Edits to a minibinder against pyridoxamine 5'-phosphate oxidase, as problems and solutions

The target is pyridoxamine 5'-phosphate oxidase from a Chloroflexota bacterium.
Target sequence: MPSPAAARAAVAAARWARSGTEKRTAIACALFSFSEMFSAQDRARLLQANNIWLATVRPNQTPHLAPIWFVWHDEKAYICTGRRSVKARNIAANPHVSLALEDGNDPVVVQAKAKILNRAPSQVIELFQQKYQWDITNDSTYDAVIEITPQRVVL
Starting binder, the first current lead: SEEEEDKEVGELFQVILAFYEAMEEEGRGRAFLSFVLRLIDEELTDSEYDKMFELMKKEFPNIEEIKAEQ

A model of the two together, with the target as the first chain:
């Protein structure tokens, strides 16, 4: 059952959007999409998983697929890799990516956009330390932090 | 009109507050505010955005920090 707060939010948005304007409908749809993108179970899996599979697109339009360490924070995935790696170069040229958790019998598959950050958020740095005992601020080989923002859950 | 815009912004703000309550119960309040800032930047006029941001500053002490991270 949805929480009382979730029920109130749904009613408020539906009532407000009933006026029929395209702008109100777009905003209400975006709010609902954010609230419903991931189930609580799938969020727990994203928080706990050691690896995620990342698909990127090469300049010649062929796919690249590799497992990578990540942290989940603020409804986004963050990875840390070499700026000259295949995945980082692909993302710099084409930000469209896909993510998948490992268990194909209980899939989480996400279409997303990736952005190479100038500076890692402090919480992201802490999460890499906690999850992997890895100080990403002190690693000359893995010098790019990439923020991956989900756009759509496919599976 | 200015009066109609104030009403429109205020009504949307109330919808945002209702969602925030639900998202905060799930530990997602900060992520939701980050999302809302992008959403209103994309969907609102500059005037509407400014009014909304002022309302958000009164309600959410951390909103300027969240905006700066974007």
């Amino acid at each position: 059952m949805p929480s009382p707060a979730a029920a109130r939010a749904a009613v408020a948005a539906a009532r407000w959007a009933r006026s029929g304007t395209e702008k109100r409908t777009a905003i209400a749809c975006a709010l609902f999409s954010f609230s419903e993108m991931f189930s609580a179970q799938d969020r727990a899996r994203l928080l706990q998983a050691n690896n995620i599979w990342l698909a990127t697109v090469r300049p010649n339009q062929t796919p690249h697929l590799a497992p990578i360490w990540f942290v989940w924070h603020d409804e986004k995935a963050y990875i840390c890799t070499g700026r000259r790696s295949v995945k980082a170069r692909n993302i710099a040229a084409n930000p469209h990516v896909s993510l998948a958790l490992e268990d194909g019998n209980d899939p989480v598959v996400v279409q997303a956009k990736a952005k190479i950050l100038n500076r890692a958020p402090s919480q992201v740095i802490e999460l890499f330390q906690q999850k992997y005992q890895w100080d990403i601020t002190n690693d000359s080989t893995y010098d790019a932090v990439i923020e991956i923002t989900p756009q759509r859950v496919v599976l | 009109s200015e009066e109609e815009e104030d009403k429109e912004v205020g009504e949307l703000f109330q919808v945002i507050l209702a969602f925030y309550e639900a998202m905060e119960e799930e530990g997602r309040g900060r992520a939701f505010l980050s999302f809302v800032l992008r959403l209103i930047d994309e969907e609102l006029t500059d005037s509407e955005y400014d009014k909304m941001f002022e309302l958000m500053k009164k309600e959410f002490p951390n909103i300027e920090e969240i905006k700066a991270e974007q």
The structures and binding outcomes here are all computed, the outcomes being estimated from predicted interfaces; none has been measured in a laboratory.

1. Problem: Weaker or stronger in predicted binding: the binder with E11H and F19L, both on helix 1? Solution: Much weaker, by prediction, so the current lead stays. E11 forms a salt bridge with target R24, while H11 only grazes W16. F19 lies against target A9, A13, L31, F32 and S35; L19 keeps A9, L31 and F32. Leucine is smaller and lacks an aromatic ring, which may leave this patch poorly filled, but the two edits are not separated.

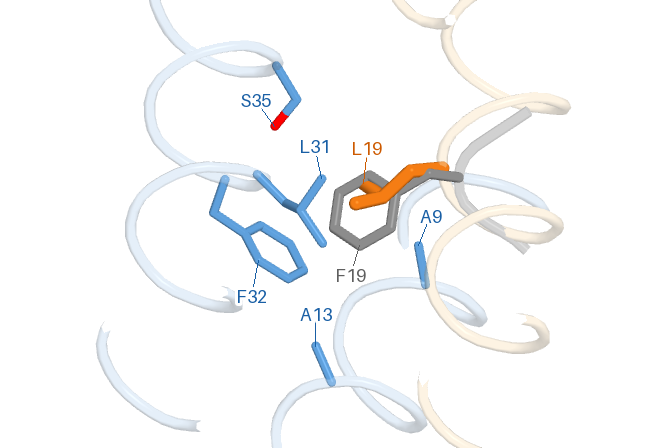
Close-up of F19L with target residues A9, A13, L31, F32 and S35; the old side chain is gray, the new one orange and the target blue. Throughout, dashed lines are the polar contacts of just the one model drawn; the discussion ignores those that don't recur across predictions.

2. Problem: When comparing with the current lead, could you kindly tell me if the version with E8L, V15W, A18W (helix 1) and F32V (helix 2) has improved predicted binding to the target? Solution: No, predicted binding declines greatly, and the lead is kept. In the lead, E8 pairs with target R24, V15 packs on A13 and W16, A18 on A9, and F32 on L31 and F34. For the variant, the model gives no reliable placement of the new side chains. Tryptophan is far bulkier than valine or alanine, so crowding is a plausible cause, though not a proven one.

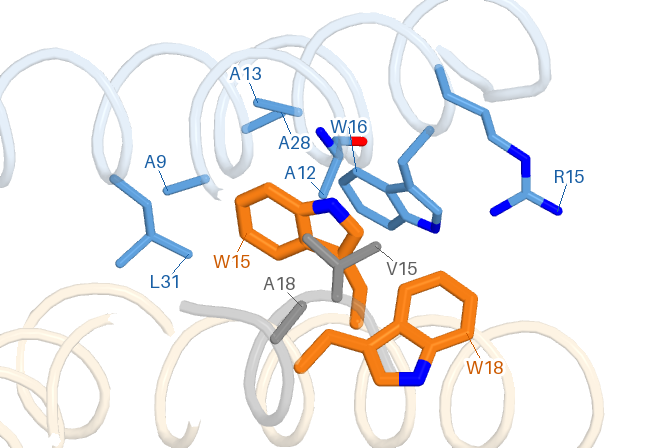
Close-up of V15W and A18W with target residues A9, A12, A13, R15, W16, A28 and L31.

3. Problem: Does A31G, on helix 2, disrupt the binder's predicted association with the target? Solution: No, association is predicted to be promoted, and G31 enters the current lead. A31 packs on target D74 and E75; G31 touches them and F34 only lightly. Nearby, binder S34 gains a hydrogen bond to target K76. Glycine has no side chain, so little contact is given up, and the new polar bond may more than repay it.

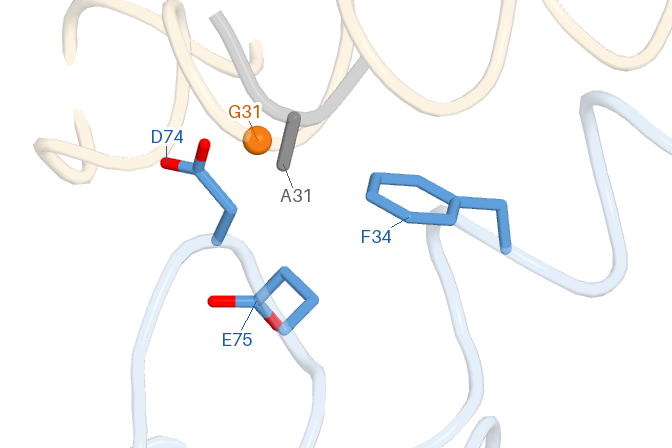
Close-up of A31G with target residues F34, D74 and E75.

4. Problem: Should I prioritize R28N with F32R, both on helix 2, when choosing which binders to make? Solution: No, deprioritize the pair; predicted binding falls steeply and the lead stands. The R28 side chain bonds to the backbone of target F34 and S35 and forms a salt bridge with E75, whereas N28 makes only light contact with R43 and E75. R32 keeps F34, loses L31 and sits near R43. Binder E21 and S34 also lose their contacts with A5, R8 and K76. Part of the cost may be charge: one edit removes a positive charge beside E75, the other adds one near R43.

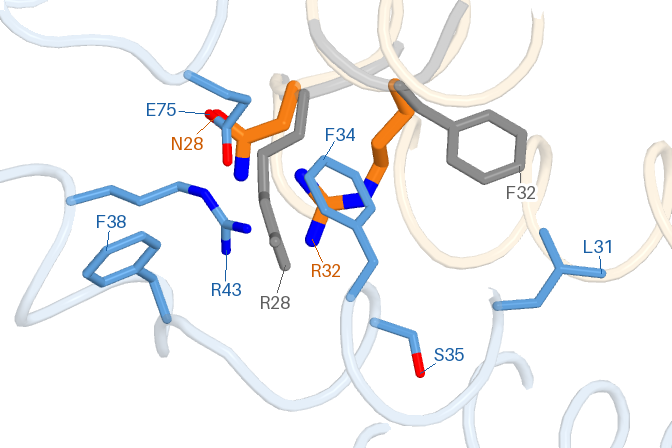
Close-up of R28N and F32R with target residues L31, F34, S35, F38, R43 and E75.

5. Problem: Following A18W (helix 1) and G31H (helix 2), how does the binder compare with the current lead in its predicted binding to the target? Solution: It is predicted to bind worse, so neither edit is kept. W18 still packs on target A9 and adds A12, and H31 packs on F34. Elsewhere, binder E21 loses A5, and R28 gives up R43 and its salt bridge with E75 for contact with F34. The larger side chains may push these neighbors out of place; which edit matters more is unknown.

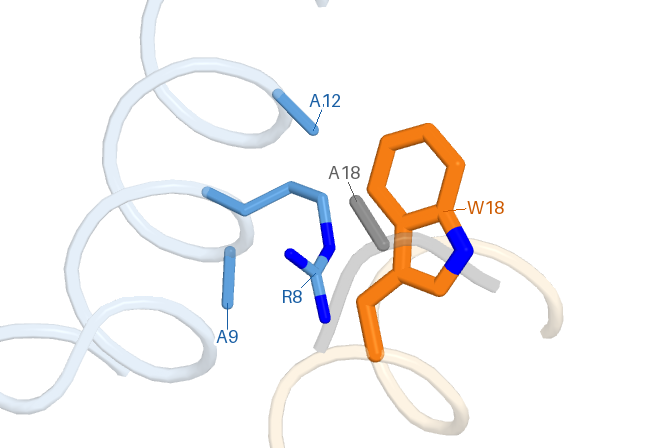
Close-up of A18W with target residues R8, A9 and A12.

6. Problem: Had the designers chosen A22L (helix 1), L39A and E43R (helix 2) and E65V (helix 4), would the binder have held onto the target more firmly, by prediction? Solution: No, far less firmly in the model, and the lead remains. L22 keeps the contacts of A22 with target A5 and A6, R43 of the binder still packs on I27, and position 65 has no steady contact either way. L39, however, covers A30 and L31, and A39 reaches neither. Losing that greasy cover is a likely contributor, though four edits came together.

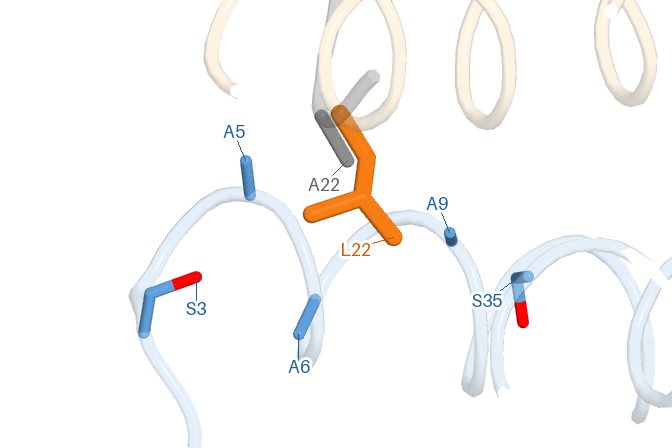
Close-up of A22L with target residues S3, A5, A6, A9 and S35.

7. Problem: Weaker or stronger in predicted binding: the binder with F35L and R38E, both on helix 2? Solution: Weaker, by prediction, and the lead is unchanged. F35 packs on target A30, L31 and F34; L35 keeps only F34. R38 has a salt bridge with E147 but lies near K76 and K115; E38 reverses this, pairing with K76 and lying near E147. The charge swap thus trades one pairing for another, so the smaller side chain at 35 may matter more, but this variant cannot settle it.

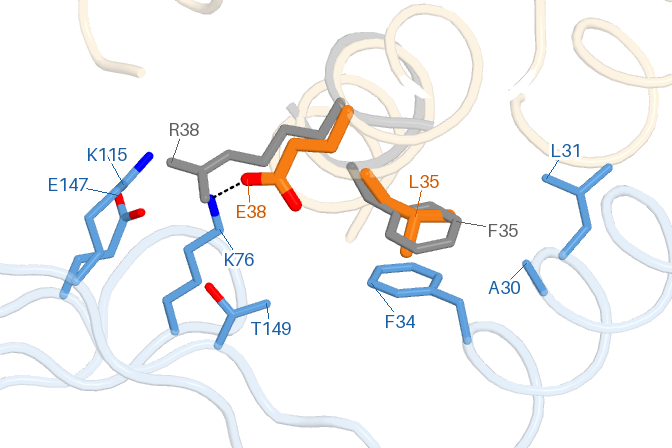
Close-up of F35L and R38E with target residues A30, L31, F34, K76, K115, E147 and T149.

8. Problem: When comparing with the current lead, could you kindly tell me if the F35I version has improved predicted binding to the target? Solution: No, predicted binding declines, and F35 stays. This edit stands alone, so the result belongs to it. I35 holds target F34 but loses A30 and L31. Isoleucine is greasy yet smaller than phenylalanine and not aromatic, so it probably covers this patch less fully.

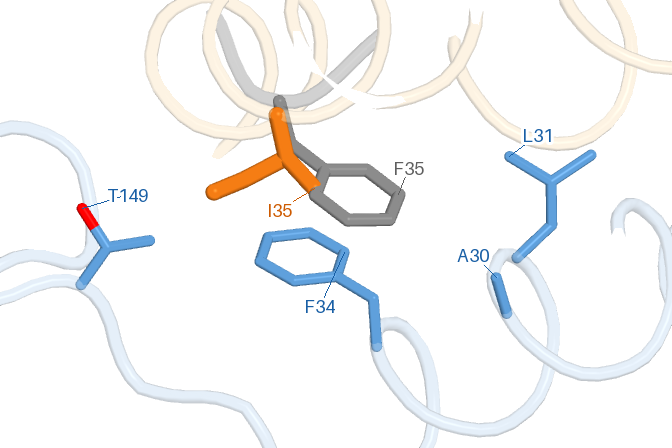
Close-up of F35I with target residues A30, L31, F34 and T149.

9. Problem: Does the pair G31A and R38D, on helix 2, disrupt the binder's predicted association with the target? Solution: Yes, association is predicted to be disrupted, and the lead keeps G31 and R38. A31 packs on target D74 and E75 again, but binder S34 loses its hydrogen bond to K76. D38 has no steady contact, so the salt bridge between R38 and E147 is gone. Aspartate is short and negative, a poor partner for E147, though the share of each edit is unclear.

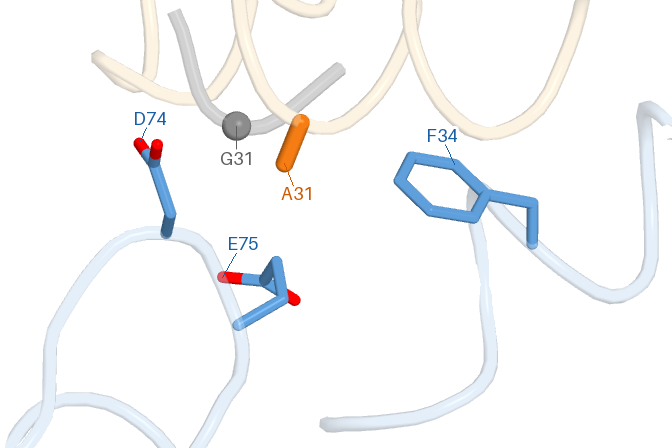
Close-up of G31A with target residues F34, D74 and E75.

10. Problem: Should I prioritize E8K (helix 1) with E48M (helix 3) when choosing which binders to make? Solution: No particular reason; predicted binding is about unchanged, and the lead is retained. E8 and E48 form salt bridges with target R24 and K23. K8 only brushes W16 and R24, and M48 has no steady contact, while binder V15 adds A12. These two salt bridges may count for little in the prediction, perhaps because E11 still pairs with R24.

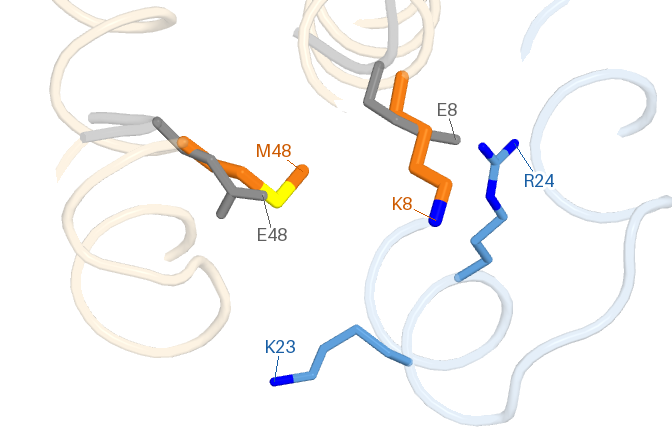
Close-up of E8K and E48M with target residues K23 and R24.

11. Problem: Following F35L and E43M, both on helix 2, how does the binder compare with the current lead in its predicted binding to the target? Solution: It is predicted to bind worse, and the lead holds. M43 keeps target I27 and adds K23, through both packing and a backbone hydrogen bond. L35 again keeps F34 but loses A30 and L31, and binder S34 loses K76. The gains at 43 evidently do not offset the losses, and the smaller side chain at 35 is a reasonable suspect.

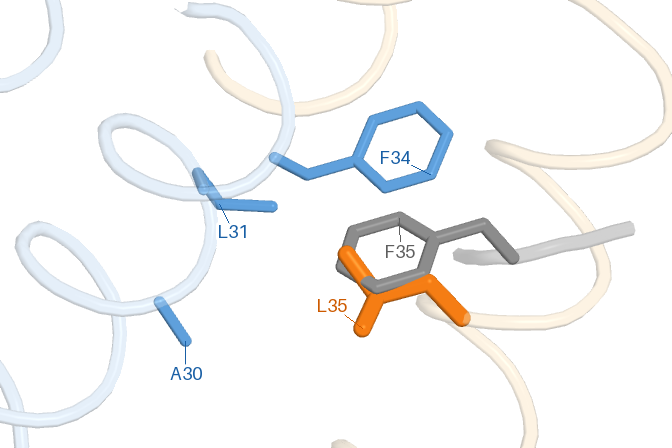
Close-up of F35L with target residues A30, L31 and F34.

12. Problem: Had the designers chosen E21Q, A22Q and E26Y (helix 1) with V36M (helix 2), would the binder have held onto the target more firmly, by prediction? Solution: No, less firmly in the model, so none is adopted. Several contacts are gained: Q22 bonds to the backbone of target S35, Y26 packs on E36 and M37, and M36 packs on L31. But E21 loses its salt bridge with R8, and binder R28 swaps the S35 backbone for that of E36 and leaves R43. Glutamine carries no charge to pair with R8, which may explain part of the drop.

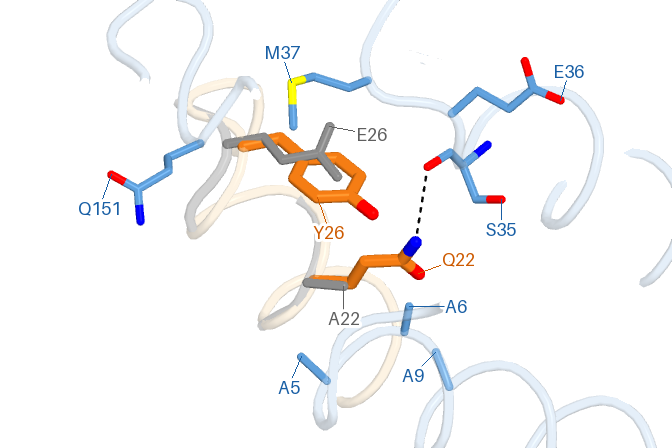
Close-up of E26Y and A22Q with target residues A5, A6, A9, S35, E36, M37 and Q151, the old binder laid onto the new pose.

13. Problem: Weaker or stronger in predicted binding: the binder with A18L, on helix 1? Solution: Neither, by prediction; the two are about level, and A18 stays in the lead. Both side chains pack on target A9. Leucine is larger but finds no additional partner, which fits the flat result.

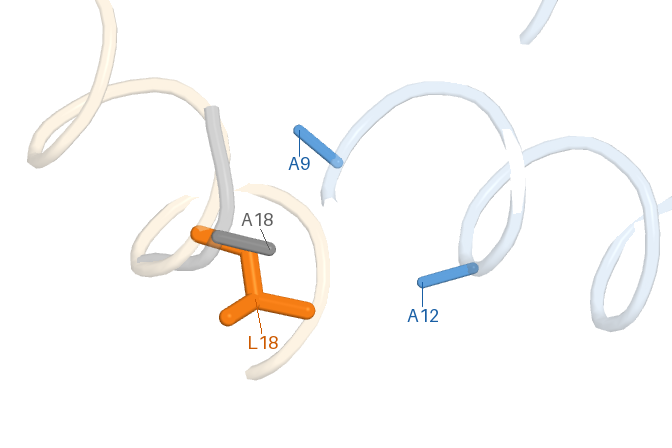
Close-up of A18L with target residues A9 and A12.

14. Problem: When comparing with the current lead, could you kindly tell me if the F35R version has improved predicted binding to the target? Solution: No, predicted binding declines, and F35 is kept. R35 packs on target F34 but loses A30 and L31. Binder V36 and L39 gain F34, while R28 moves from the S35 backbone to that of E36 and leaves R43. A charged side chain is probably a poor match for this greasy patch.

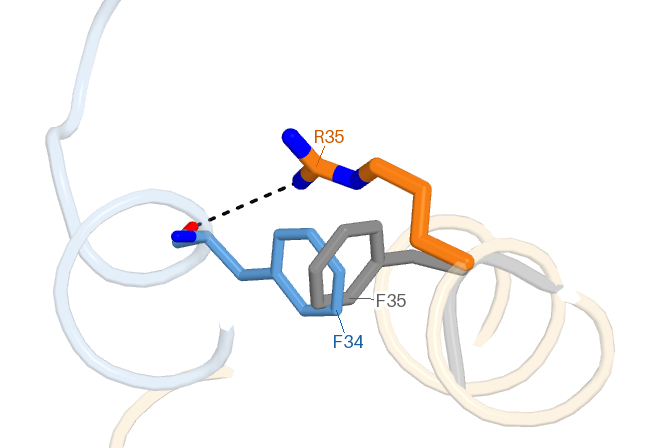
Close-up of F35R with target residue F34, the old binder laid onto the new pose.

15. Problem: Does the pair F19Y and E24D, on helix 1, disrupt the binder's predicted association with the target? Solution: No, association is predicted to be promoted, and both edits join the current lead. Y19 keeps target A9, L31, F32 and S35 but loses A13, and binder E21 loses A5. Position 24 has no steady contact before or after. Tyrosine preserves the aromatic ring, which may be why the patch stays covered, but the contacts do not explain the gain itself.

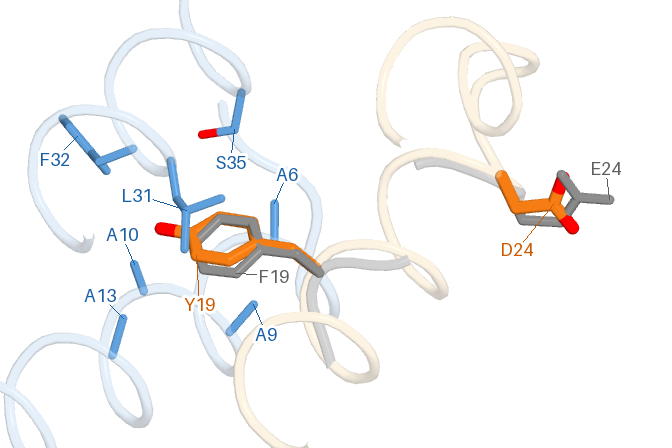
Close-up of F19Y and E24D with target residues A6, A9, A10, A13, L31, F32 and S35.

16. Problem: Should I prioritize E11M, A18L, Y19S and E26Y, all on helix 1, when choosing which binders to make? Solution: No, deprioritize them; predicted binding falls sharply and the lead is untouched. The modelled binder shifts on the target. S19 only grazes A9, losing L31, F32 and S35. M11 trades the salt bridge with R24 for packing on W16, Y26 loses the one with R43, and L18 still packs on A9. Serine is probably too small to fill the place of an aromatic ring, though the edits are not separated.

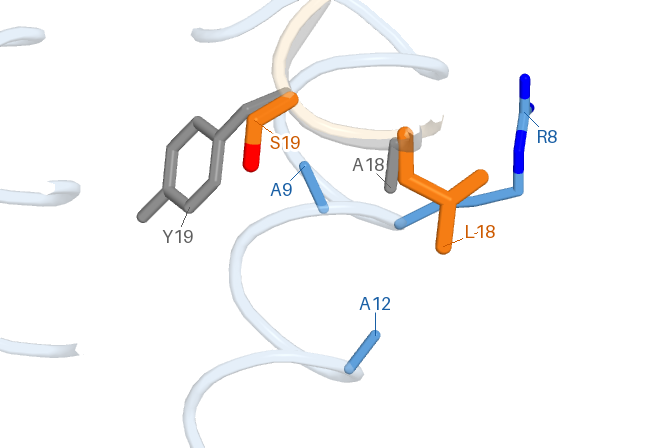
Close-up of Y19S and A18L with target residues R8, A9 and A12, the old binder laid onto the new pose.

17. Problem: Following D6N (helix 1), I40T and E43L (helix 2) and Q70N (the end loop), how does the binder compare with the current lead in its predicted binding to the target? Solution: It is predicted to bind better, and all four edits are carried forward. L43 keeps target I27 but gives up a backbone hydrogen bond to K23. Positions 6 and 40 have no steady contact, and 70 only brushes K115 either way. Leucine is greasy and suits I27 better than glutamate does, a possible reason, but no edit is isolated.

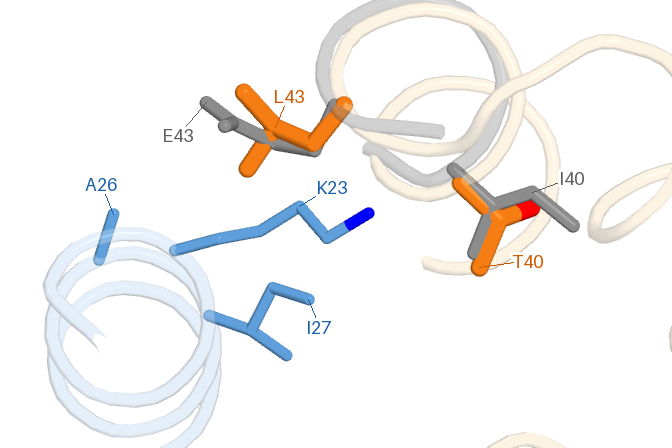
Close-up of E43L and I40T with target residues K23, A26 and I27.

18. Problem: Had the designers chosen E8K, V15P and Y19F (helix 1) with L43Y (helix 2), would the binder have held onto the target more firmly, by prediction? Solution: No, much less firmly in the model, and the lead stands. F19 adds target A10, and Y43 adds K23 and A26, yet K8 loses the salt bridge with R24 and P15 loses W16. Proline generally disturbs a helix, so V15P is a natural suspect, though not an isolated one.

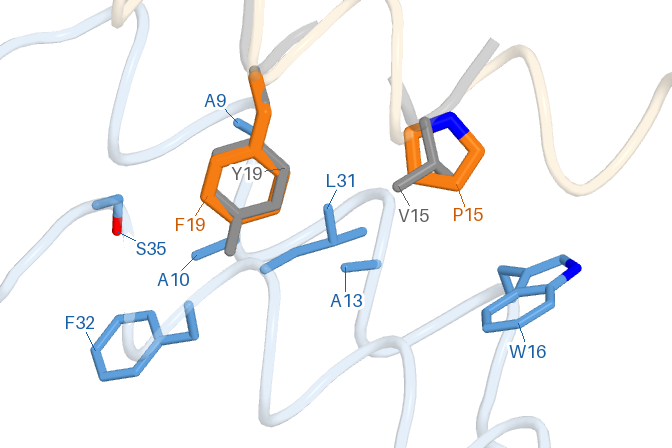
Close-up of Y19F and V15P with target residues A9, A10, A13, W16, L31, F32 and S35.

The best design overall is the lead standing after the last trial. It carries A31G, F19Y, E24D, D6N, I40T, E43L and Q70N, and is predicted to bind far better than the starting binder.
Final binder: SEEEENKEVGELFQVILAYYEAMDEEGRGRGFLSFVLRLTDELLTDSEYDKMFELMKKEFPNIEEIKAEN

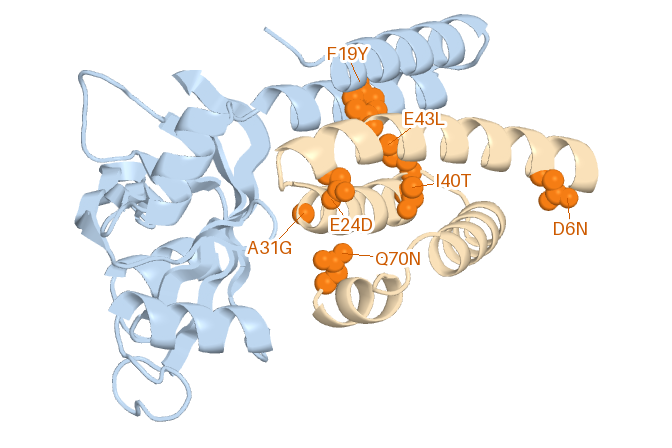
The whole final complex, target pale blue and binder pale orange, with the side chains that differ from the start as orange spheres.

What does this target want from a binder? The predictions favor a greasy, aromatic core. Position 35 is the clearest case: phenylalanine covers target A30, L31 and F34, and isoleucine or arginine alone lowers predicted binding. Position 19 seems to need an aromatic ring, since leucine and serine appear only in variants that fall sharply. F32 and L39 also cover L31, but their replacements were never tested alone.

Around that core, charge should match. R28 faces E75, R38 faces E147, and E21 faces R8; variants that change them do worse, always alongside other edits. E11 pairs with R24, and its replacements likewise appear only in losing groups. The salt bridges of E8 and E48 look more expendable, as losing both together leaves the prediction about level.

Small is favored at 31, where glycine alone beats alanine. At 18, alanine and leucine are about equal, while tryptophan appears only in losing groups. Leucine at 43 is a reasonable choice beside I27, though its own share is unknown. The predictions advise against arginine at 35 and, less certainly, arginine at 32, tryptophan at 15 or 18, and proline at 15.